Substitutions in a minibinder against an N-acetyltransferase domain-containing protein

The target is an N-acetyltransferase domain-containing protein, or possibly one domain of it.

Target sequence: MPHPHQTPVDIRPLTPDLWPALVDLFGERGAANGCWCMYARIGAAYRKRPAAANKADFEAVVRQGPPPGLLAFEGDLPVGWCQVTPRDAVPWLDRVWRLKRVDDQPVWSLTCLYIRIGHRRHGLATRLVEAALETARAAGAPALEAYPLDGELSPSATSTGYVSTFTRLGFELVAKRSPERPIMRYEFGE

Starting binder sequence: RLTREQIYAIAQRRKRNAYRIYKSRMAELKASGADTEEERAYIREDYEDNVVDLNELLKADLAAQ

Predicted structure:
Amino acid sequence: MPHPHQTPVDIRPLTPDLWPALVDLFGERGAANGCWCMYARIGAAYRKRPAAANKADFEAVVRQGPPPGLLAFEGDLPVGWCQVTPRDAVPWLDRVWRLKRVDDQPVWSLTCLYIRIGHRRHGLATRLVEAALETARAAGAPALEAYPLDGELSPSATSTGYVSTFTRLGFELVAKRSPERPIMRYEFGE
Amino acid sequence: RLTREQIYAIAQRRKRNAYRIYKSRMAELKASGADTEEERAYIREDYEDNVVDLNELLKADLAAQ
């Protein structure tokens, strides 16, 4: 096995000055299908309007603050993203029976994970989830939740992360109202 | 390593199960006596959103070929 040849990965909160880096990462497609990470905020409405509207709305979220997530860099190149916020900042989750809250804890939610094409399988998703855990812990959250889209055959390359990655990092299943959309949680109170 | 035919068959099975859940929730609502259009719309919208998730899985499985 060759030695690791690492460009160091720098993970930073998405402050407004980094908006152009997110635009570069998401490209013309706007992440997945022009969503610009808006599903957890507005639900199915993101699919019923142009991607430019989603982009504009997410830019407004970033400019209003606090940062809605973390951007990963290799040098000057943005290579990864995850949305991590208090669950109350992503209110659509409570409008979806499959994803509605399991209790009244003020958890944080990891709702989007995006890796630049060509940079997958370098452990970047794990690094982003670890950074999201640290972000939520530092904010005093009782837990971090994730909602990976799960196929029973193999890990999915979707923007919700892999069940296996979350399991390895210590997340546990807390609800499975449908087989393909478990709710997983890392509780900080151990 | 699944064939395209196998991937579509799995997607069909997932969609049948999603529809079964939808039908079950509608039947329970009707039996409850609290059946309103608002409650029916909620159940229908959750089902449609589930189908979107299942289509995303289908796309991901096809792209892995």

All structures and binding outcomes here are computed predictions, with no experimental measurements behind them.

The first variant puts valine in place of Ile10, a residue in the binder's first helix that rests against the target's Leu153. With this substitution, the predicted interaction is essentially undisturbed. Valine still reaches Leu153, so the extra carbon of isoleucine seems dispensable. The starting design remains the parent, meaning the best design so far, from which the next variant is made.

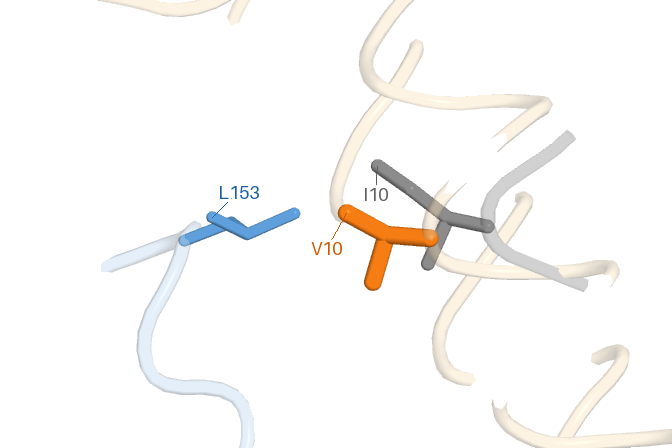
Valine in place of Ile10 beside target Leu153, with the old side chain gray, the new one orange and target residues blue. Dashes in these pictures mark polar contacts in a single prediction; a bond that most other predictions lack is treated as absent in the text.

Next come leucine in place of Arg14 and tyrosine in place of Ile21, both in the first helix. Arg14 lies against the target's Glu180, and Ile21 grazes its Trp97. In the model, this variant looks like a far worse binder than the parent. No reliable bound arrangement emerges, so contacts cannot tell us which substitution is responsible.

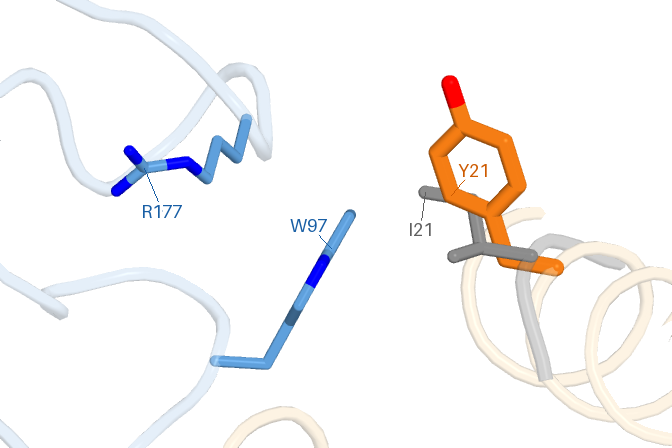
Tyrosine in place of Ile21, overlaid on the parent's pose near target Trp97 and Arg177.

Methionine now goes in place of Leu2, lysine in place of Arg25 and arginine in place of Tyr42. Leu2, in a loop, touches the target's Leu153. Arg25 in the first helix and Tyr42 in the second both lean on the target's Trp97, and Tyr42 also hydrogen-bonds to its backbone. Given these substitutions, the model would expect roughly unaltered binding, and the parent stays. Met2 and Lys25 preserve the old packing. Arg42 gives up Trp97 and sits near the target's like-charged Arg95, an apparent cost that does not show in the overall result.

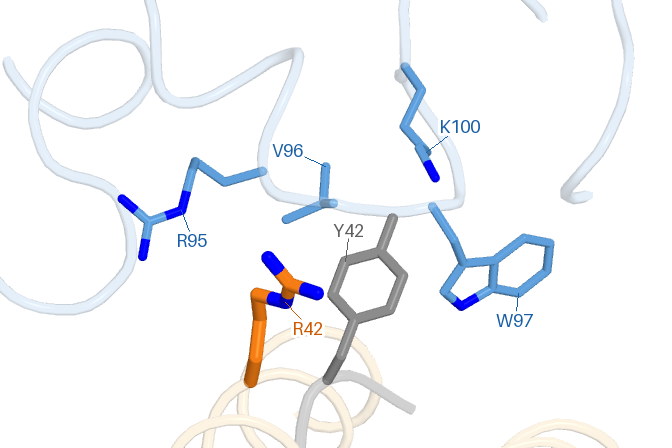
Arginine in place of Tyr42, with target Arg95, Val96, Trp97 and Lys100.

In the second helix, the next variant has histidine in place of Asn50 and glutamine in place of Asp53. Asn50 touches and hydrogen-bonds to the target's Arg98, while Asp53 forms salt bridges with its Arg98 and Arg181 and contacts its Leu149. The pair appears to improve predicted binding, and this variant becomes the parent. His50 stays against Arg98 and hydrogen-bonds to the target's Glu180, while Gln53 hydrogen-bonds to its Tyr39, Arg98 and Arg181. Elsewhere, binder Arg14 gains a salt bridge with target Glu152. Side chains that both donate and accept hydrogen bonds may suit this patch of mixed charge, though neither substitution can be credited alone.

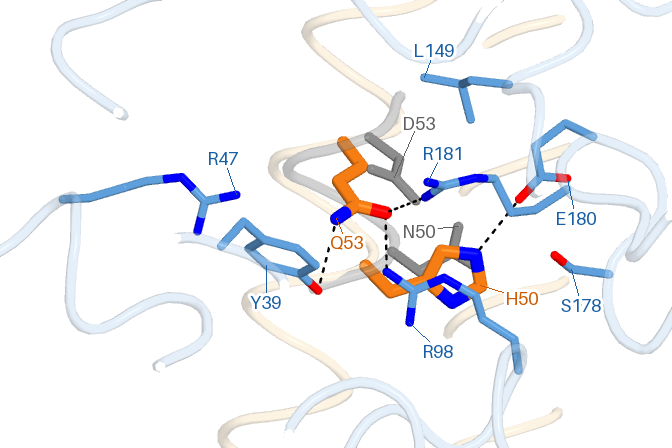
Glutamine in place of Asp53 and histidine in place of Asn50, among target Tyr39, Arg98, Glu180 and Arg181.

Tyrosine is then tried in place of Arg25, which lies against the target's Trp97. Due to this substitution, the predicted interaction is severely undermined. Tyr25 still meets Trp97 and even hydrogen-bonds to the target's Lys100, but binder Ile7, Ile10 and Arg14 lose contacts with target Glu152 and Leu153. Accommodating the ring may unseat the far end of the helix.

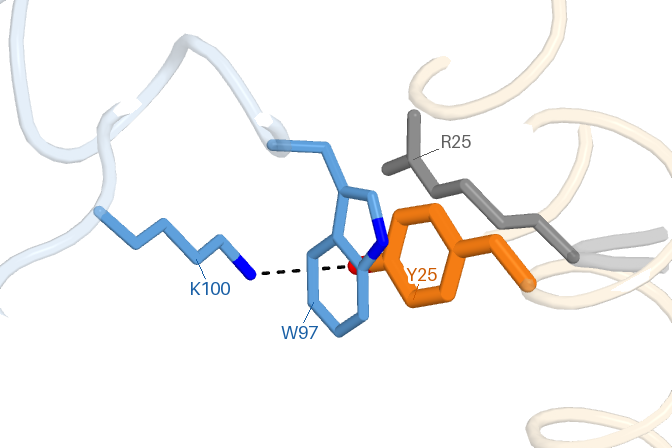
Tyrosine in place of Arg25, with target Trp97 and Lys100.

Another variant combines serine in place of Ile21, phenylalanine in place of Asp49 and isoleucine in place of Gln53. Ile21 contacts the target's Trp97. Asp49 hydrogen-bonds to the target's Tyr39 and pairs with its Arg47 and Arg98, next to the hydrogen bonds of Gln53. This looks like a much worse binder than the parent in the prediction, which finds no dependable pose. Stripping polar partners from an arginine-rich surface is a plausible cause, although the smaller side chain at position 21 could also matter.

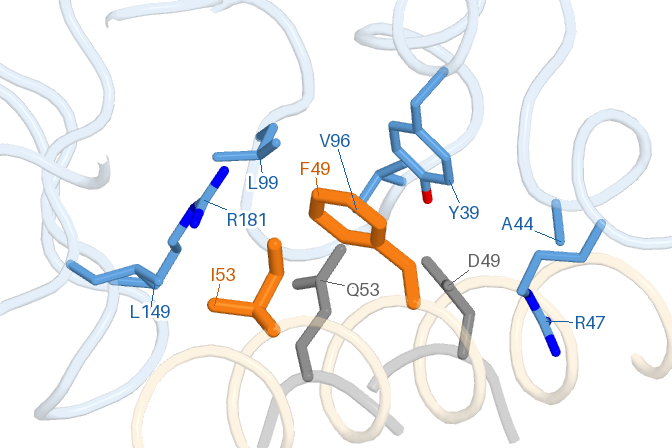
Isoleucine in place of Gln53 and phenylalanine in place of Asp49, near target Tyr39, Arg47, Leu149 and Arg181.

Next, phenylalanine goes in place of Arg25, beside the target's Trp97, and glutamine in place of His50, which links the target's Arg98 and Glu180. Given this pair, the model would expect greatly diminished binding. The binder shifts, with Phe25 against Trp97 and Arg98, while Gln50 keeps Arg98 but lacks the bond to Glu180. Binder Ile7 and Arg14 again lose contacts, as they do with Tyr25, which casts suspicion on the ring without clearing Gln50.

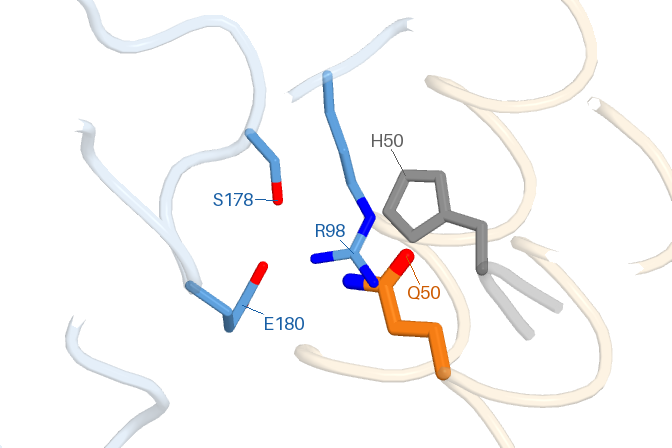
Glutamine in place of His50, with target Arg98, Ser178 and Glu180.

Proline in place of Leu54 changes a second-helix residue that rests on the target's Glu180. It appears to impair predicted binding severely, leaving no trustworthy complex. Proline lacks the backbone hydrogen that a helix needs for its internal bonding, so it probably distorts this stretch of the interface.

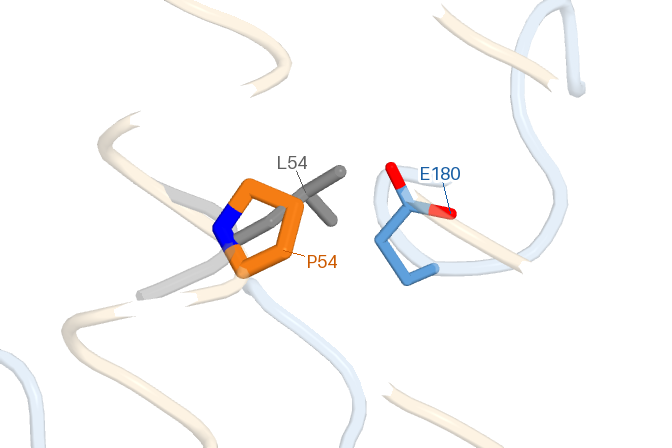
Proline in place of Leu54, overlaid on the parent's pose beside target Glu180.

The following variant has lysine in place of Arg14, the salt-bridge partner of target Glu152, and tyrosine in place of Asp61, which skims the target's loop from Gly151 to Ser154. Due to these substitutions, the modelled interaction is badly undermined, and the binder cannot be placed with confidence. Tyrosine might crowd the loop, or lysine might be a poor stand-in for arginine, but the effects cannot be separated.

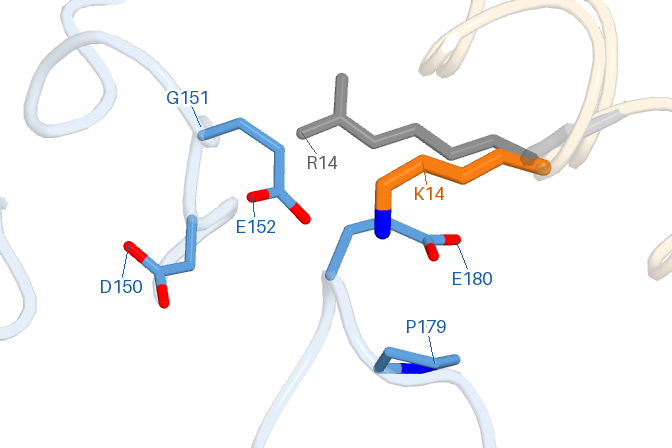
Lysine in place of Arg14, overlaid on the parent's pose near target Glu152, Pro179 and Glu180.

Serine is then tried alone in place of Asp61, late in the second helix beside that same target loop. This variant looks like a better binder in the model and becomes the parent. Ser61 itself only brushes the target. Elsewhere, binder Asn17 gains contact with target Pro179 and binder Glu56 hydrogen-bonds to target Tyr46, while other contacts, including the Arg14 salt bridge, disappear. These exchanges do not clearly explain the gain, but a small neutral residue may sit more easily near the target's acidic Glu152.

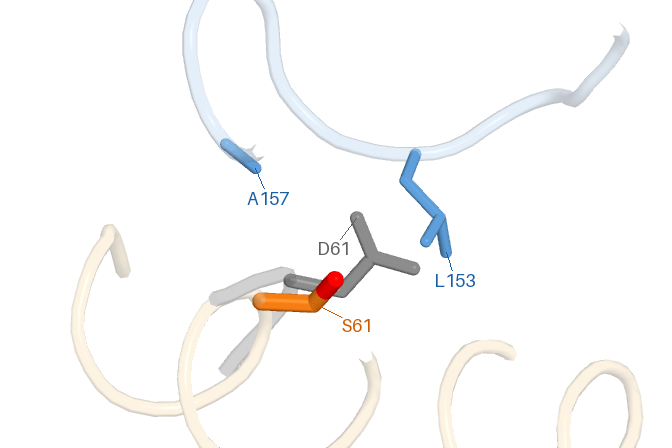
Serine in place of Asp61 near target Leu153 and Ala157, with the earlier binder overlaid on the new pose.

Lysine in place of Arg25 now returns on its own, at the contact with the target's Trp97. Given this substitution, the model would expect sharply diminished binding. Lys25 leaves Trp97 for a salt bridge with target Glu180, the binder shifts, and its Gln53 and Glu56 lose hydrogen bonds to target Tyr39 and Tyr46. The new pairing may draw the binder out of position. Since lysine is tolerated in the earlier combination with Met2 and Arg42, its effect seems to depend on the surrounding sequence.

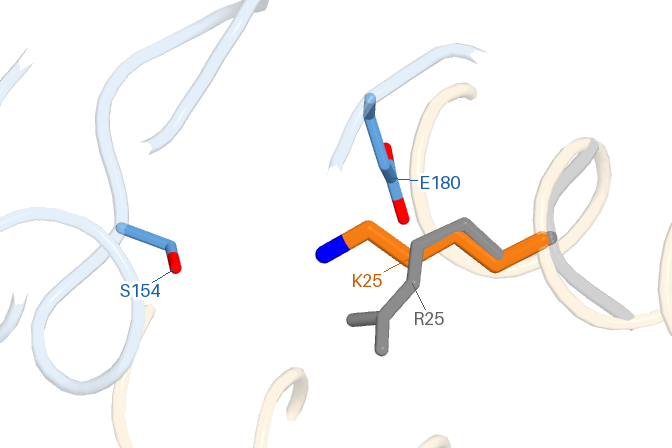
Lysine in place of Arg25 near target Ser154 and Glu180, with the parent overlaid on the new pose.

Lysine in place of Arg25 is next paired with lysine in place of Ala60, which lightly touches the target's Ala157. The combination appears to impair predicted binding greatly, and no credible pose results. Lys25 is already costly in this parent, so all we learn about Lys60 is that it offers no rescue.

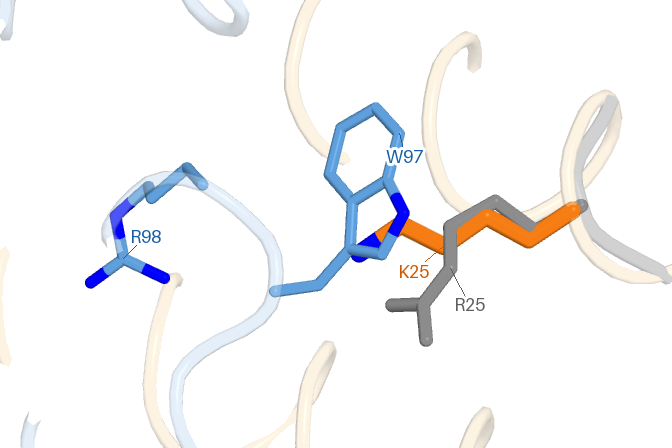
Lysine in place of Arg25, overlaid on the parent's pose near target Trp97 and Arg98.

Valine in place of Ile7 and aspartate in place of Glu56 each shorten a side chain. Ile7 has no consistent target contact in this parent, whereas Glu56 hydrogen-bonds to the target's Tyr46 and pairs with its Arg47. The predicted interaction is largely undisturbed, and the parent is kept. Asp56 retains Arg47 and moves its hydrogen bond to target Asn33, although binder Asp49 loses its own bridge to Arg47. Either acid seems serviceable at position 56.

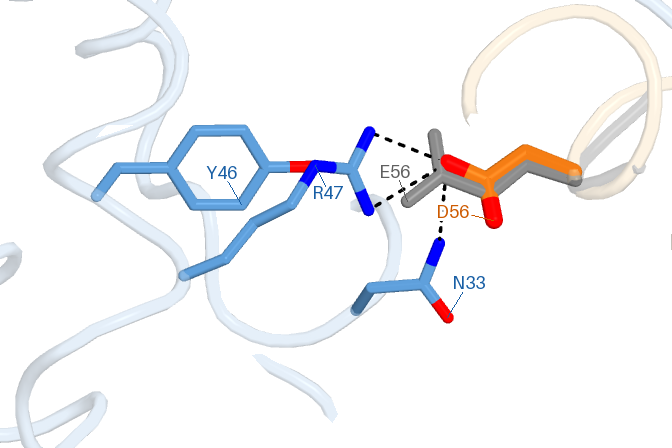
Aspartate in place of Glu56, with target Asn33, Tyr46 and Arg47.

The next variant carries tyrosine in place of Arg14, serine in place of Asn17 and glutamate in place of Tyr42. The old residues touch the target's Glu180, Pro179 and Arg95 respectively, with Tyr42 also bonding to the Arg95 backbone. In the model it looks like a better binder, and it becomes the parent. Tyr14 hydrogen-bonds to the target's Glu152 and lies across its Leu153, Pro179 and Glu180. Ser17 keeps Pro179, and Glu42 forms a salt bridge with Arg95. A ring spanning both target loops and a complementary charge could each help, though their shares are unknown.

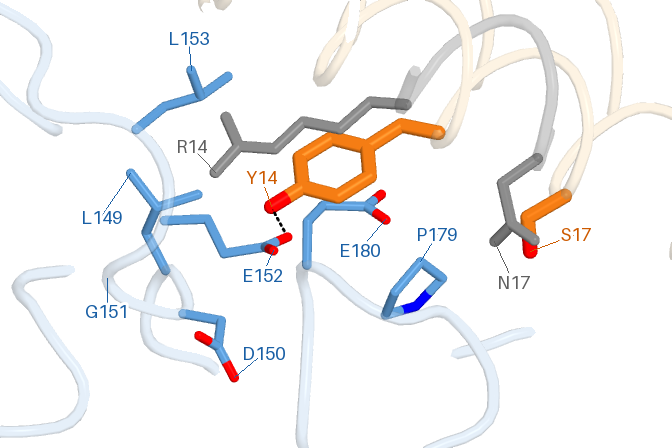
Tyrosine in place of Arg14 and serine in place of Asn17, with target Glu152, Leu153, Pro179 and Glu180.

Arginine in place of Tyr14, asparagine in place of Ser17 and aspartate in place of Gln53 bring back starting residues. Tyr14 and Ser17 make the loop contacts just described, and Gln53 hydrogen-bonds to the target's Tyr39 and Arg98. Given these substitutions, the model would expect much diminished binding. The pose shifts and Asn17 finds no steady partner, even as Arg14 forms a salt bridge with target Glu180 and Asp53 with target Arg98 and Arg181. Added charge pairs apparently do not make up for the lost packing and hydrogen bonds.

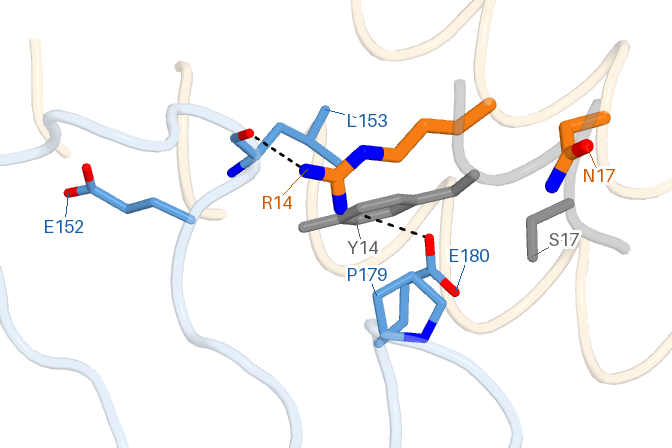
Arginine in place of Tyr14 and asparagine in place of Ser17, with target Glu152, Leu153, Pro179 and Glu180.

The best design overall carries the substituted residues Tyr14, Ser17, Glu42, His50, Gln53 and Ser61. It is predicted to bind far better than the starting design, with a confidently modelled interface.

Final binder sequence: RLTREQIYAIAQRYKRSAYRIYKSRMAELKASGADTEEERAEIREDYEDHVVQLNELLKASLAAQ

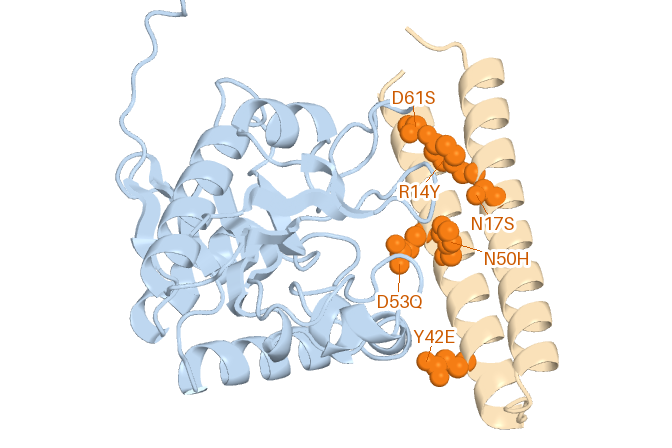
The whole final complex, with the target pale blue, the binder pale orange and side chains that differ from the start as orange spheres.

The predictions favor a binder whose second helix offers polar partners to the target's arginine-rich surface. Binder Glu42 meets target Arg95, and binder Asp49 meets target Tyr39 and Arg47, while the binder's His50 and Gln53 together hydrogen-bond to target Glu180, Tyr39 and Arg98. Further along, the binder's Leu54 and Leu57 supply packing, and small, neutral serine is preferred to aspartate at position 61. In the first helix, the favored arrangement has an aliphatic residue at 10 against target Leu153, tyrosine at 14 with serine at 17 against the target loops, and Ile21 and Arg25 against target Trp97.

The predictions argue against proline at binder position 54 and against aromatic residues at 25, where even lysine is risky. Hydrophobic residues at 49 and 53 and a bulky ring at 61 also look unfavorable, though that evidence comes only from combined substitutions.